# Side-chain replacements in an antibody Fv designed against SinR

Target, the HTH-type transcriptional regulator SinR from Eubacteriales: MGNYTRYYNIIGENIAYYRKKKHLTQEGLALKANISRVHISHIEAKNVHKAPSLDILFRLCDILDIEPYQLFKEREDM

Starting Fv: VH: QVQLVQSGAELKKPGASVKLSCKASGYTFTDYSISWVKQATGQGLEWIGEIVLRLDATYYNEKFKGRATLTADKSTSTAYMELRSLRSEDSAVYFCARGSTEEDGPIWGTGTTVTVSS VL: DIQMTQSPSSLSASVGDRVTITCKASDHIDGELAWYQQKPGQAPRLLISGADDLETGVPSRFSGSGTGKDYTLTISSLQPEDFATYYCQQELMRPLTFGGGTKVEIK

Here is the predicted structure of the unmutated complex.
């Protein structure tokens, strides 16, 4: 796949992690972000190359109450 | 053999209402959304709205808000669209479609022709 | 609302031609775009989802590409059965708007 797959997988896993800590379903997060649940699913899925816009990523950070760098950080439990 | 079977053609006068049906079979009805799409003769496709059955939520294109009502009967796996205060520009084919998921594309009904004439 | 501008509105082509149809979104749709084929009297048929994911049973001469706001459907070698109207639809956010359509006619 492309050279960016690892980074999209990191972002997706972090979104899923922080979403679950907030006790949100993918549907719940999508509703708060005003986008489709299918798009949230694509962002979180491994090896999916539908690049989310920065505006959407920043909106997700606001909803999840995290800073943008946390989406890019490889956590020890990864 | 997923199917969406739509009700038969309708002939209406201006000012009347119409209620179209869309009966689903071959899948778990409440796991998917149902959307409605208008196509006037010789024209493109226009999204009317959708009903998300798992949430019991409806969403409408602003153009149709106030005149269209989307409902469903989960016991018969049937979705409905009612369009009120019909005008001649409402003459069209109306499709229902099962919404896509990350694994499945949408499934379309065969359409119902509505003719509004004086 | 996200508006979808599709071009051209119509084109004439011969069997074997390479055909390109474009859709431009008024805002980023992040690859959440479907392409449909429609023949008279029929429901739309899904060709491509997610901008570039070919649906099962759709011939490989059809392909999709694009990112951000700009998306393209390509038919690499037009066949007699491909004369139809094509529509794009964005699926990022409601209302799930369609492009105006492109009628592909035999020359």
């Amino acid at each position: 796949m492309g050279n960016y797959t690892r980074y999209y997988n990191i972002i997706g896993e972090n979104i899923a992690y922080y979403r679950k800590k907030k006790h949100l379903t993918q549907e719940g997060l999508a509703l708060k972000a005003n986008i489709s649940r299918v798009h949230i699913s694509h962002i979180e899925a491994k090896n999916v190359h539908k690049a989310p816009s920065l505006d959407i990523l920043f909106r997700l950070c606001d909803i999840l109450d995290i800073e943008p760098y946390q989406l890019f950080k490889e956590r020890e439990d990864m | 053999q997923v199917q969406l079977v739509q009700s038969g053609a309708e002939l209406k006068k201006p000012g009347a209402s119409v209620k179209l049906s869309c009966k689903a079979s071959g899948y778990t009805f409440t796991d998917y959304s149902i959307s409605w799409v208008k196509q006037a003769t010789g024209q493109g496709l226009e999204w009317i709205g959708e009903i998300v059955l798992r949430l019991d939520a409806t969403y409408y294109n602003e153009k149709f808000k106030g005149r269209a009502t989307l409902t469903a009967d989960k016991s018969t796996s049937t979705a409905y669209m009612e369009l009120r205060s019909l005008r001649s520009e409402d003459s069209a084919v109306y499709f229902c479609a099962r919404g896509s998921t990350e694994e499945d594309g949408p499934i379309w009904g065969t359409g119902t022709t509505v003719t509004v004439s004086s | 609302d996200i508006q979808m501008t599709q071009s051209p509105s119509s084109l004439s082509a011969s069997v074997g031609d390479r055909v390109t149809i474009t859709c431009k979104a008024s805002d980023h749709i992040d690859g959440e775009l479907a392409w449909y084929q429609q023949k008279p009297g029929q429901a739309p048929r899904l060709l491509i989802s997610g901008a570039d994911d070919l649906e099962t049973g759709v011939p490989s001469r059809f392909s999709g590409s694009g990112t951000g706001k700009d998306y393209t459907l390509t038919i690499s070698s037009l066949q007699p059965e491909d004369f139809a109207t094509y529509y794009c639809q964005q699926e990022l956010m409601r209302p799930l708007t369609f492009g105006g359509g492109t009628k592909v006619e035999i020359k």

Binder residues are marked HC (heavy chain) or LC (light chain), and unmarked residues belong to the target. Numbering is sequential along each chain and follows no antibody scheme.

The site comprised helical residues, including E27, L31, R37, V38, H39, S41, H42 and I56, and the loop residues N34 to S36, K50, P52 and S53. In the starting model, CDR-L1 hydrogen-bonded to H39, H42 and S53, CDR-L2 engaged K50, and CDR-L3 lay along I35 and S36. HC E102, in CDR-H3, formed a salt bridge with R37.

All structures and changes in binding described here were computed, and none was measured. Each replacement was made in the best design so far, the incumbent, and compared with it.

## 1. LC D30L

With LC D30L, predicted binding was essentially unchanged, and the starting design remained the incumbent. The CDR-L1 aspartate had hydrogen-bonded to H39 and S53 and rested against P52, whereas leucine only contacted H39. Elsewhere, salt bridges to R37 and K50 were among the losses, while CDR-L3 gained contacts with V38 and the I35 backbone. These changes may have roughly cancelled.

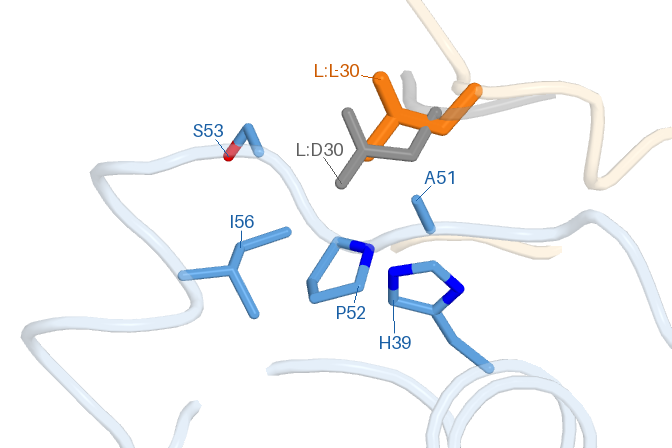
LC D30L, with the old side chain in gray, the new one in orange, and target residues including H39, P52 and S53 in blue. Each close-up shows one of several predicted models, with close polar atoms joined by dashes; the discussion ignores those that don't recur across predictions.

## 2. LC D52S

LC D52S was computed to be strongly unfavorable and was discarded. The aspartate, in CDR-L2, had formed a salt bridge with K50, and the serine variant could not be placed reliably on the target. Serine is shorter and uncharged, so the result suggested that this charge pair helped anchor the loop.

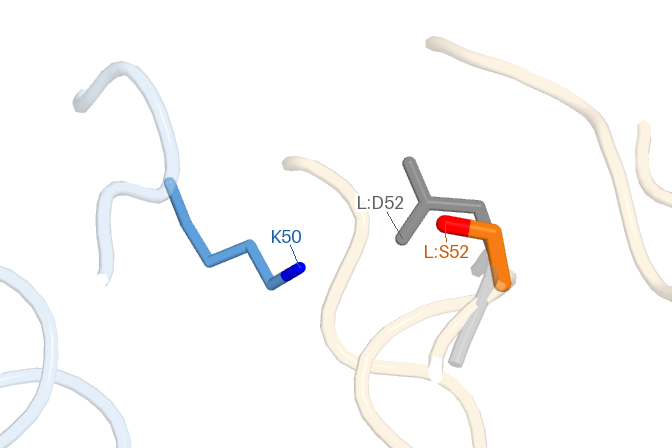
LC D52S beside target K50.

## 3. LC D30K

Predicted affinity was lower with LC D30K, so the aspartate stayed. No dependable structure showed what became of its contacts with H39, P52 and S53. Since leucine had been tolerated, loss of the aspartate's hydrogen bonds seemed an insufficient explanation. A long, positively charged side chain may have been poorly suited to the surroundings of H39.

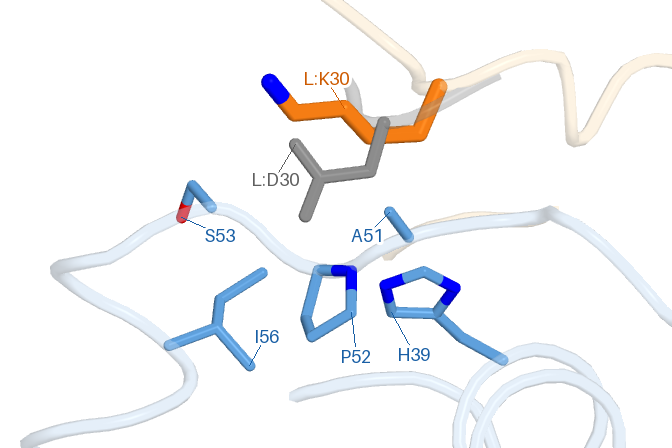
LC D30K with target H39, P52, S53 and I56.

## 4. LC G50R

LC G50R improved predicted binding and gave a new incumbent. Glycine at this CDR-L2 position had offered a backbone hydrogen bond to K50. Arginine instead lay against H42 and hydrogen-bonded to it. Reaching the histidine apparently outweighed two costs: a positive charge close to K50, and loss of the salt bridge between LC D53 and that lysine.

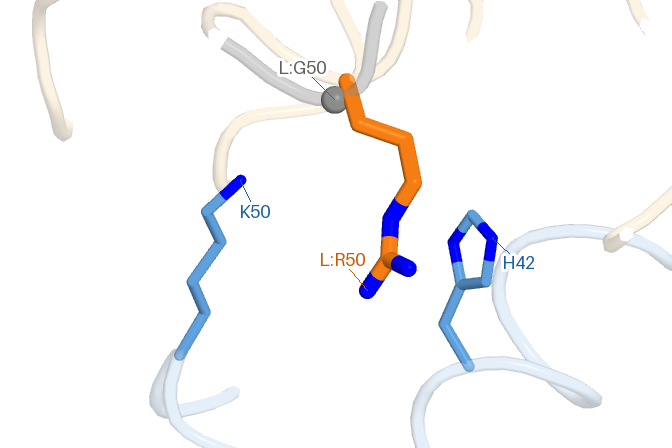
LC G50R with target H42 and K50.

## 5. HC E102Q

The predicted effect of HC E102Q was negative, and it was not kept. The CDR-H3 glutamate had paired with R37 and packed against S41, but the bound arrangement with glutamine was uncertain. Glutamine preserves the size and much of the hydrogen-bonding capacity of glutamate, which pointed to the negative charge as the useful feature.

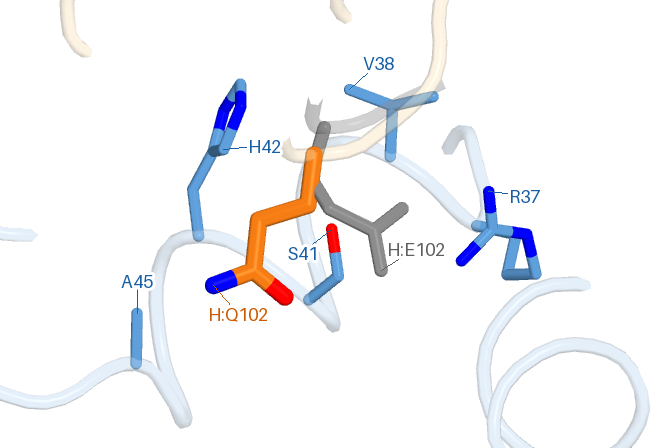
HC E102Q with target R37, S41 and H42.

## 6. HC T101I

HC T101I made the Fv much less likely to bind, by the model, and was dropped. This CDR-H3 threonine had only grazed R37 and V38, and the variant yielded no trustworthy complex. Such light contacts did not explain so large an effect. The threonine's small size or hydroxyl may have supported the shape of the loop.

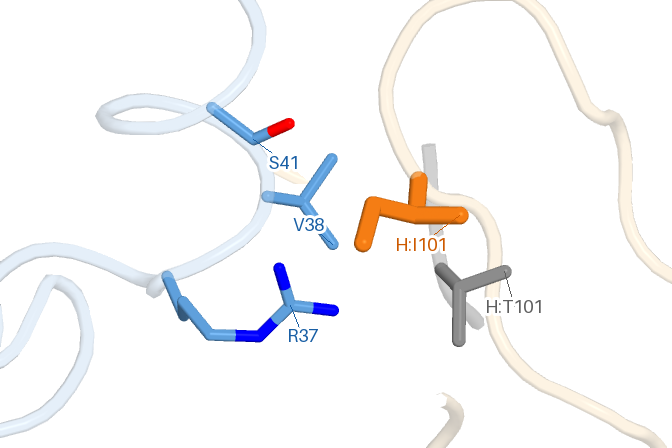
HC T101I near target R37, V38 and S41.

## 7. HC T101K

With HC T101K, predicted binding was sharply reduced, and the incumbent stood. The model could not settle on a bound structure in which to compare lysine with the threonine's marginal contacts. Repulsion from R37 was possible, but neutral isoleucine had also fared badly, making limited room or a disturbed loop the more general explanation.

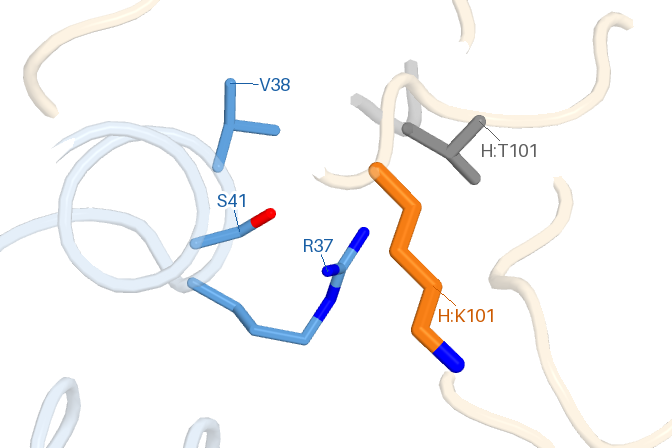
HC T101K alongside target R37, V38 and S41.

## 8. LC E32V

Predicted affinity was far lower with LC E32V, which was set aside. The CDR-L1 glutamate had hydrogen-bonded to both H39 and H42 and packed against H39. The valine variant had no well-defined binding mode. A short hydrocarbon side chain cannot accept hydrogen bonds, so it presumably left the histidines without an important partner.

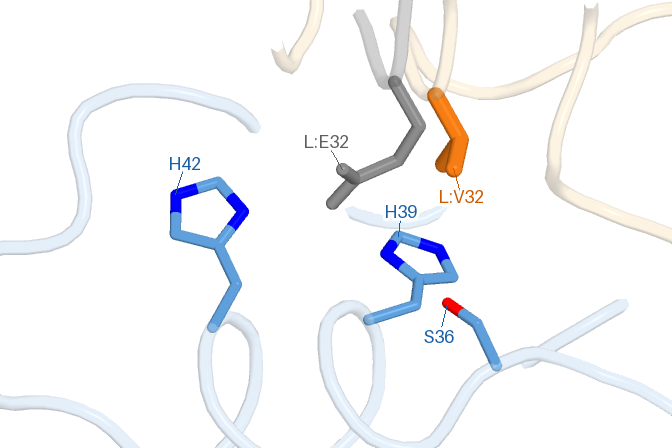
LC E32V with target S36, H39 and H42.

## 9. LC L92F

LC L92F was computed to be unfavorable, and leucine was retained. Both CDR-L3 residues sat against I35, H39 and I56 and made a main-chain hydrogen bond with S36. Phenylalanine came with added contacts, including a restored salt bridge from LC D53 to K50, but HC E102 lost its bridge to R37. The larger ring may have shifted the Fv at that pair's expense.

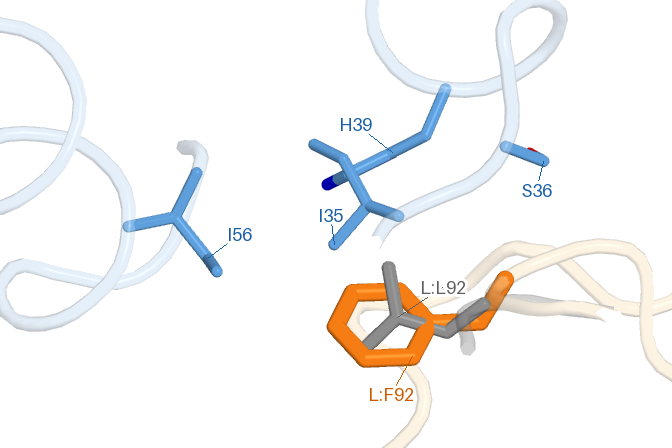
LC L92F with target I35, S36, H39 and I56.

## 10. LC E32L

The predicted effect of LC E32L was strongly negative, leaving the incumbent in place. No reliable complex emerged once the glutamate that bonded to H39 and H42 was replaced. Leucine is closer to glutamate in length than valine is, so the two results together suggested that nonpolar bulk could not substitute for those polar bonds.

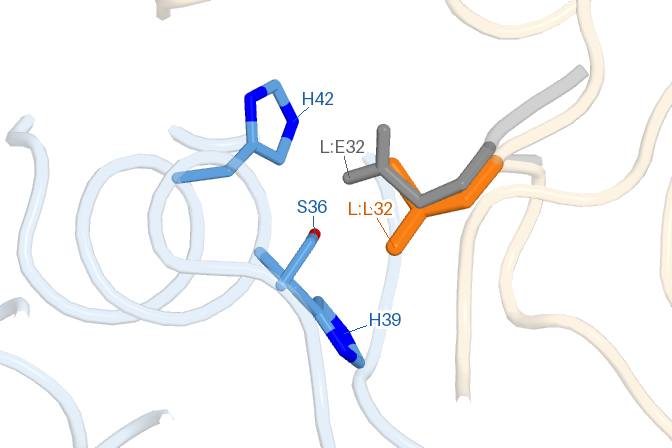
LC E32L near target S36, H39 and H42.

## 11. HC Y59S

HC Y59S reduced predicted binding and was not carried forward. The CDR-H2 tyrosine had rested on L31, whereas serine made no lasting target contact. HC V52 gained contact with E27 and L31, but HC E102 lost its hold on R37 and S41, and LC D30 its hydrogen bond to H39. The ring probably helped seat the Fv as well as covering L31.

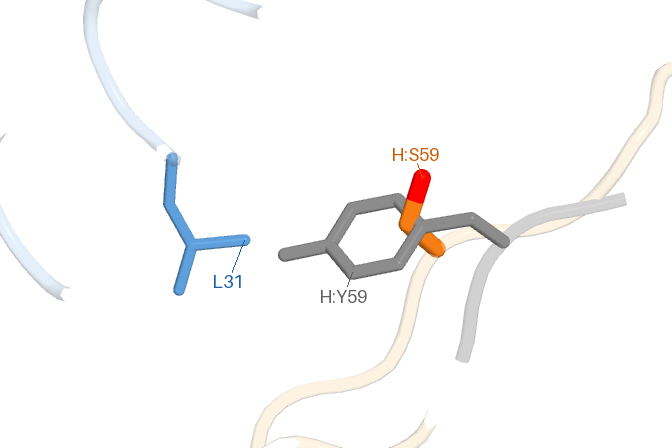
HC Y59S beside target L31.

## 12. LC E91L

Predicted affinity was higher with LC E91L, and this variant became the incumbent. The CDR-L3 position hydrogen-bonded to S36 through its backbone both before and after, while the HC E102 backbone gained a bond to H42. Direct side-chain contacts did not explain the gain. Replacing a charge that had no target partner may have helped the neighboring loops settle.

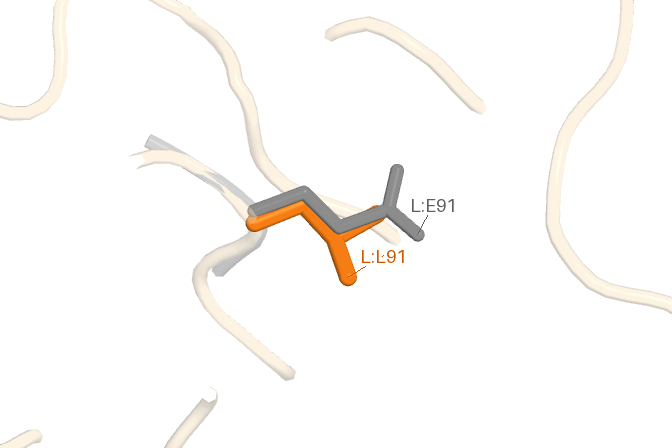
LC E91L, with no target residue near enough to be drawn.

## 13. HC E102H

By the model, the HC E102H variant was far less likely to bind, and it was discarded. In the incumbent, the glutamate bridged to R37, hydrogen-bonded to S41 and reached H42 through its backbone. With histidine, the placement of the Fv was unresolved. As with glutamine, the missing negative charge was a likely cause, perhaps compounded by the ring's shape.

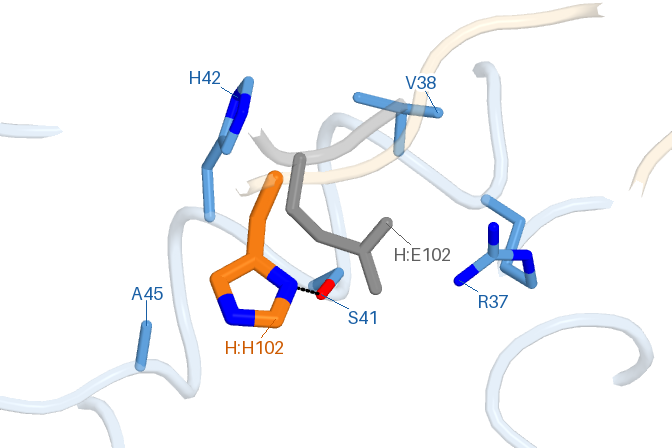
HC E102H near target R37, S41 and H42.

## 14. HC T101W

HC T101W was computed to be highly unfavorable, so threonine stayed. It now made only glancing contact with V38 and H42, and tryptophan gave no credible bound structure. Aliphatic, charged and aromatic replacements had all been costly, consistent with a need for a small side chain or for the hydroxyl itself.

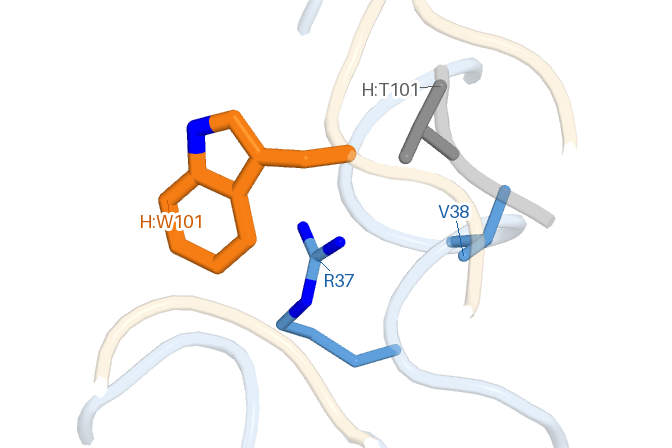
HC T101W with target R37 and V38.

## 15. HC L55V

HC L55V left predicted binding about the same, and the incumbent kept its leucine. Both side chains leaned on E27 from CDR-H2. The shorter valine preserved that contact, suggesting that it did not depend on an exact aliphatic shape.

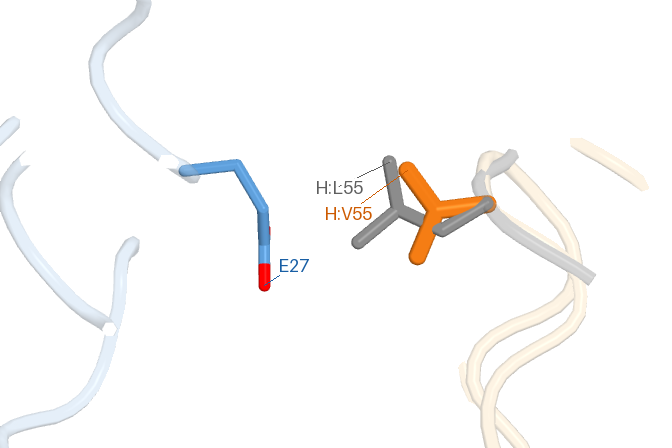
HC L55V beside target E27.

## 16. LC G31S

The predicted effect of LC G31S was positive, and the replacement joined the incumbent. Glycine at this CDR-L1 position had made no persistent target contact, whereas serine packed against K50. A salt bridge between HC R54 and E27 was lost. The small side chain may have filled a gap beside the lysine or stiffened the loop enough to outweigh that loss.

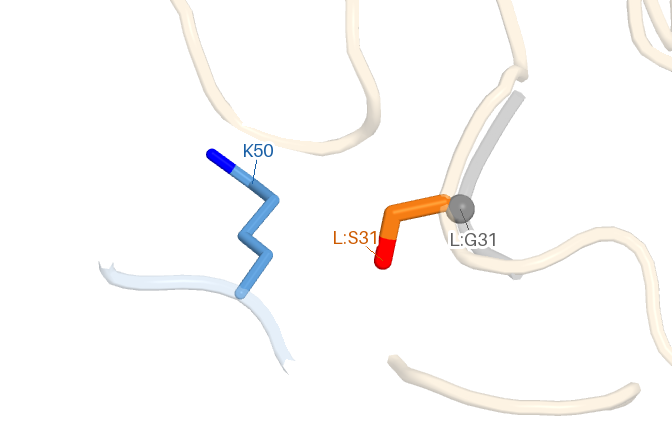
LC G31S beside target K50.

## 17. LC M93L

Predicted binding was greatly reduced by LC M93L, which was not kept. The CDR-L3 methionine, initially against I35, contacted N34 in the incumbent. The leucine variant could not be positioned with any certainty. Both residues are hydrophobic, so this spot may have needed methionine's flexible, unbranched chain, although its contacts alone did not account for the size of the effect.

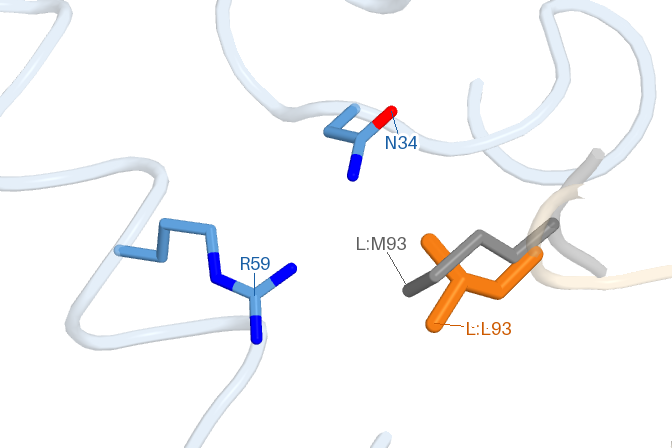
LC M93L with target N34 and R59.

## 18. LC L96Y

LC L96Y made the Fv more likely to bind, by the model, and was adopted. Leucine at this CDR-L3 position had no consistent contact with the target, while tyrosine packed against S36. LC M93 no longer touched N34. The longer aromatic side chain probably filled space that leucine could not reach.

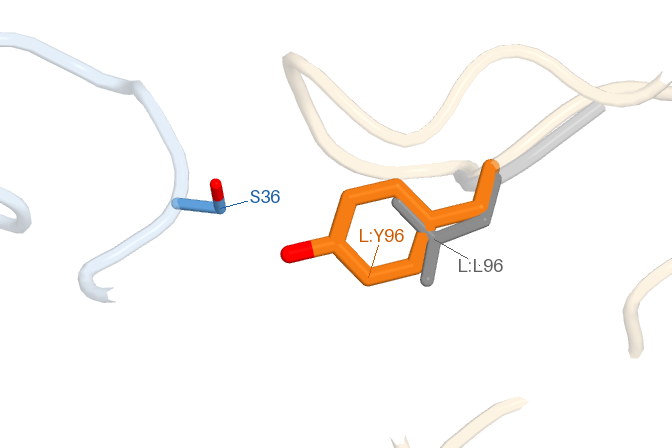
LC L96Y beside target S36.

## The final design and the preferences of the site

The best design carried LC G31S, LC G50R, LC E91L and LC L96Y, with the heavy chain unchanged. Its predicted binding was greatly improved over the start, and its interface was modelled with confidence.

Final Fv: VH: QVQLVQSGAELKKPGASVKLSCKASGYTFTDYSISWVKQATGQGLEWIGEIVLRLDATYYNEKFKGRATLTADKSTSTAYMELRSLRSEDSAVYFCARGSTEEDGPIWGTGTTVTVSS VL: DIQMTQSPSSLSASVGDRVTITCKASDHIDSELAWYQQKPGQAPRLLISRADDLETGVPSRFSGSGTGKDYTLTISSLQPEDFATYYCQQLLMRPYTFGGGTKVEIK

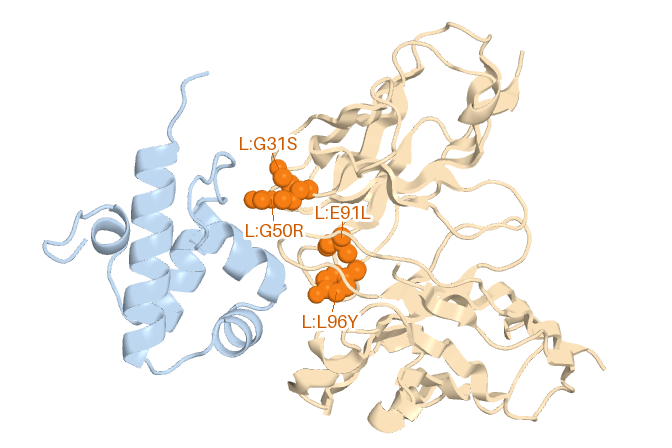
The whole final complex, with the target in pale blue, the binder in pale orange and the side chains that differ from the start as orange spheres.

The predictions favored acidic anchors facing the target's basic residues and histidines: HC E102 for R37, LC D52 for K50, and LC E32 for H39 and H42. Around these, they favored well-fitted packing, with leucine at LC 92 against I35, H39 and I56, methionine at LC 93 against I35, and tyrosine at HC 59 over L31.

Predicted gains came from side chains that reached additional target surface, namely arginine at LC 50 for H42, serine at LC 31 for K50 and tyrosine at LC 96 for S36. Leucine was also preferred to glutamate at LC 91, where the backbone made the contact. Leucine at LC 30 and valine at HC 55 were tolerated without benefit.

By the model, the changes to avoid were neutralizing an acidic anchor, placing lysine at LC 30, enlarging HC T101 or LC L92, shortening HC Y59 to serine, and exchanging LC M93 for branched leucine.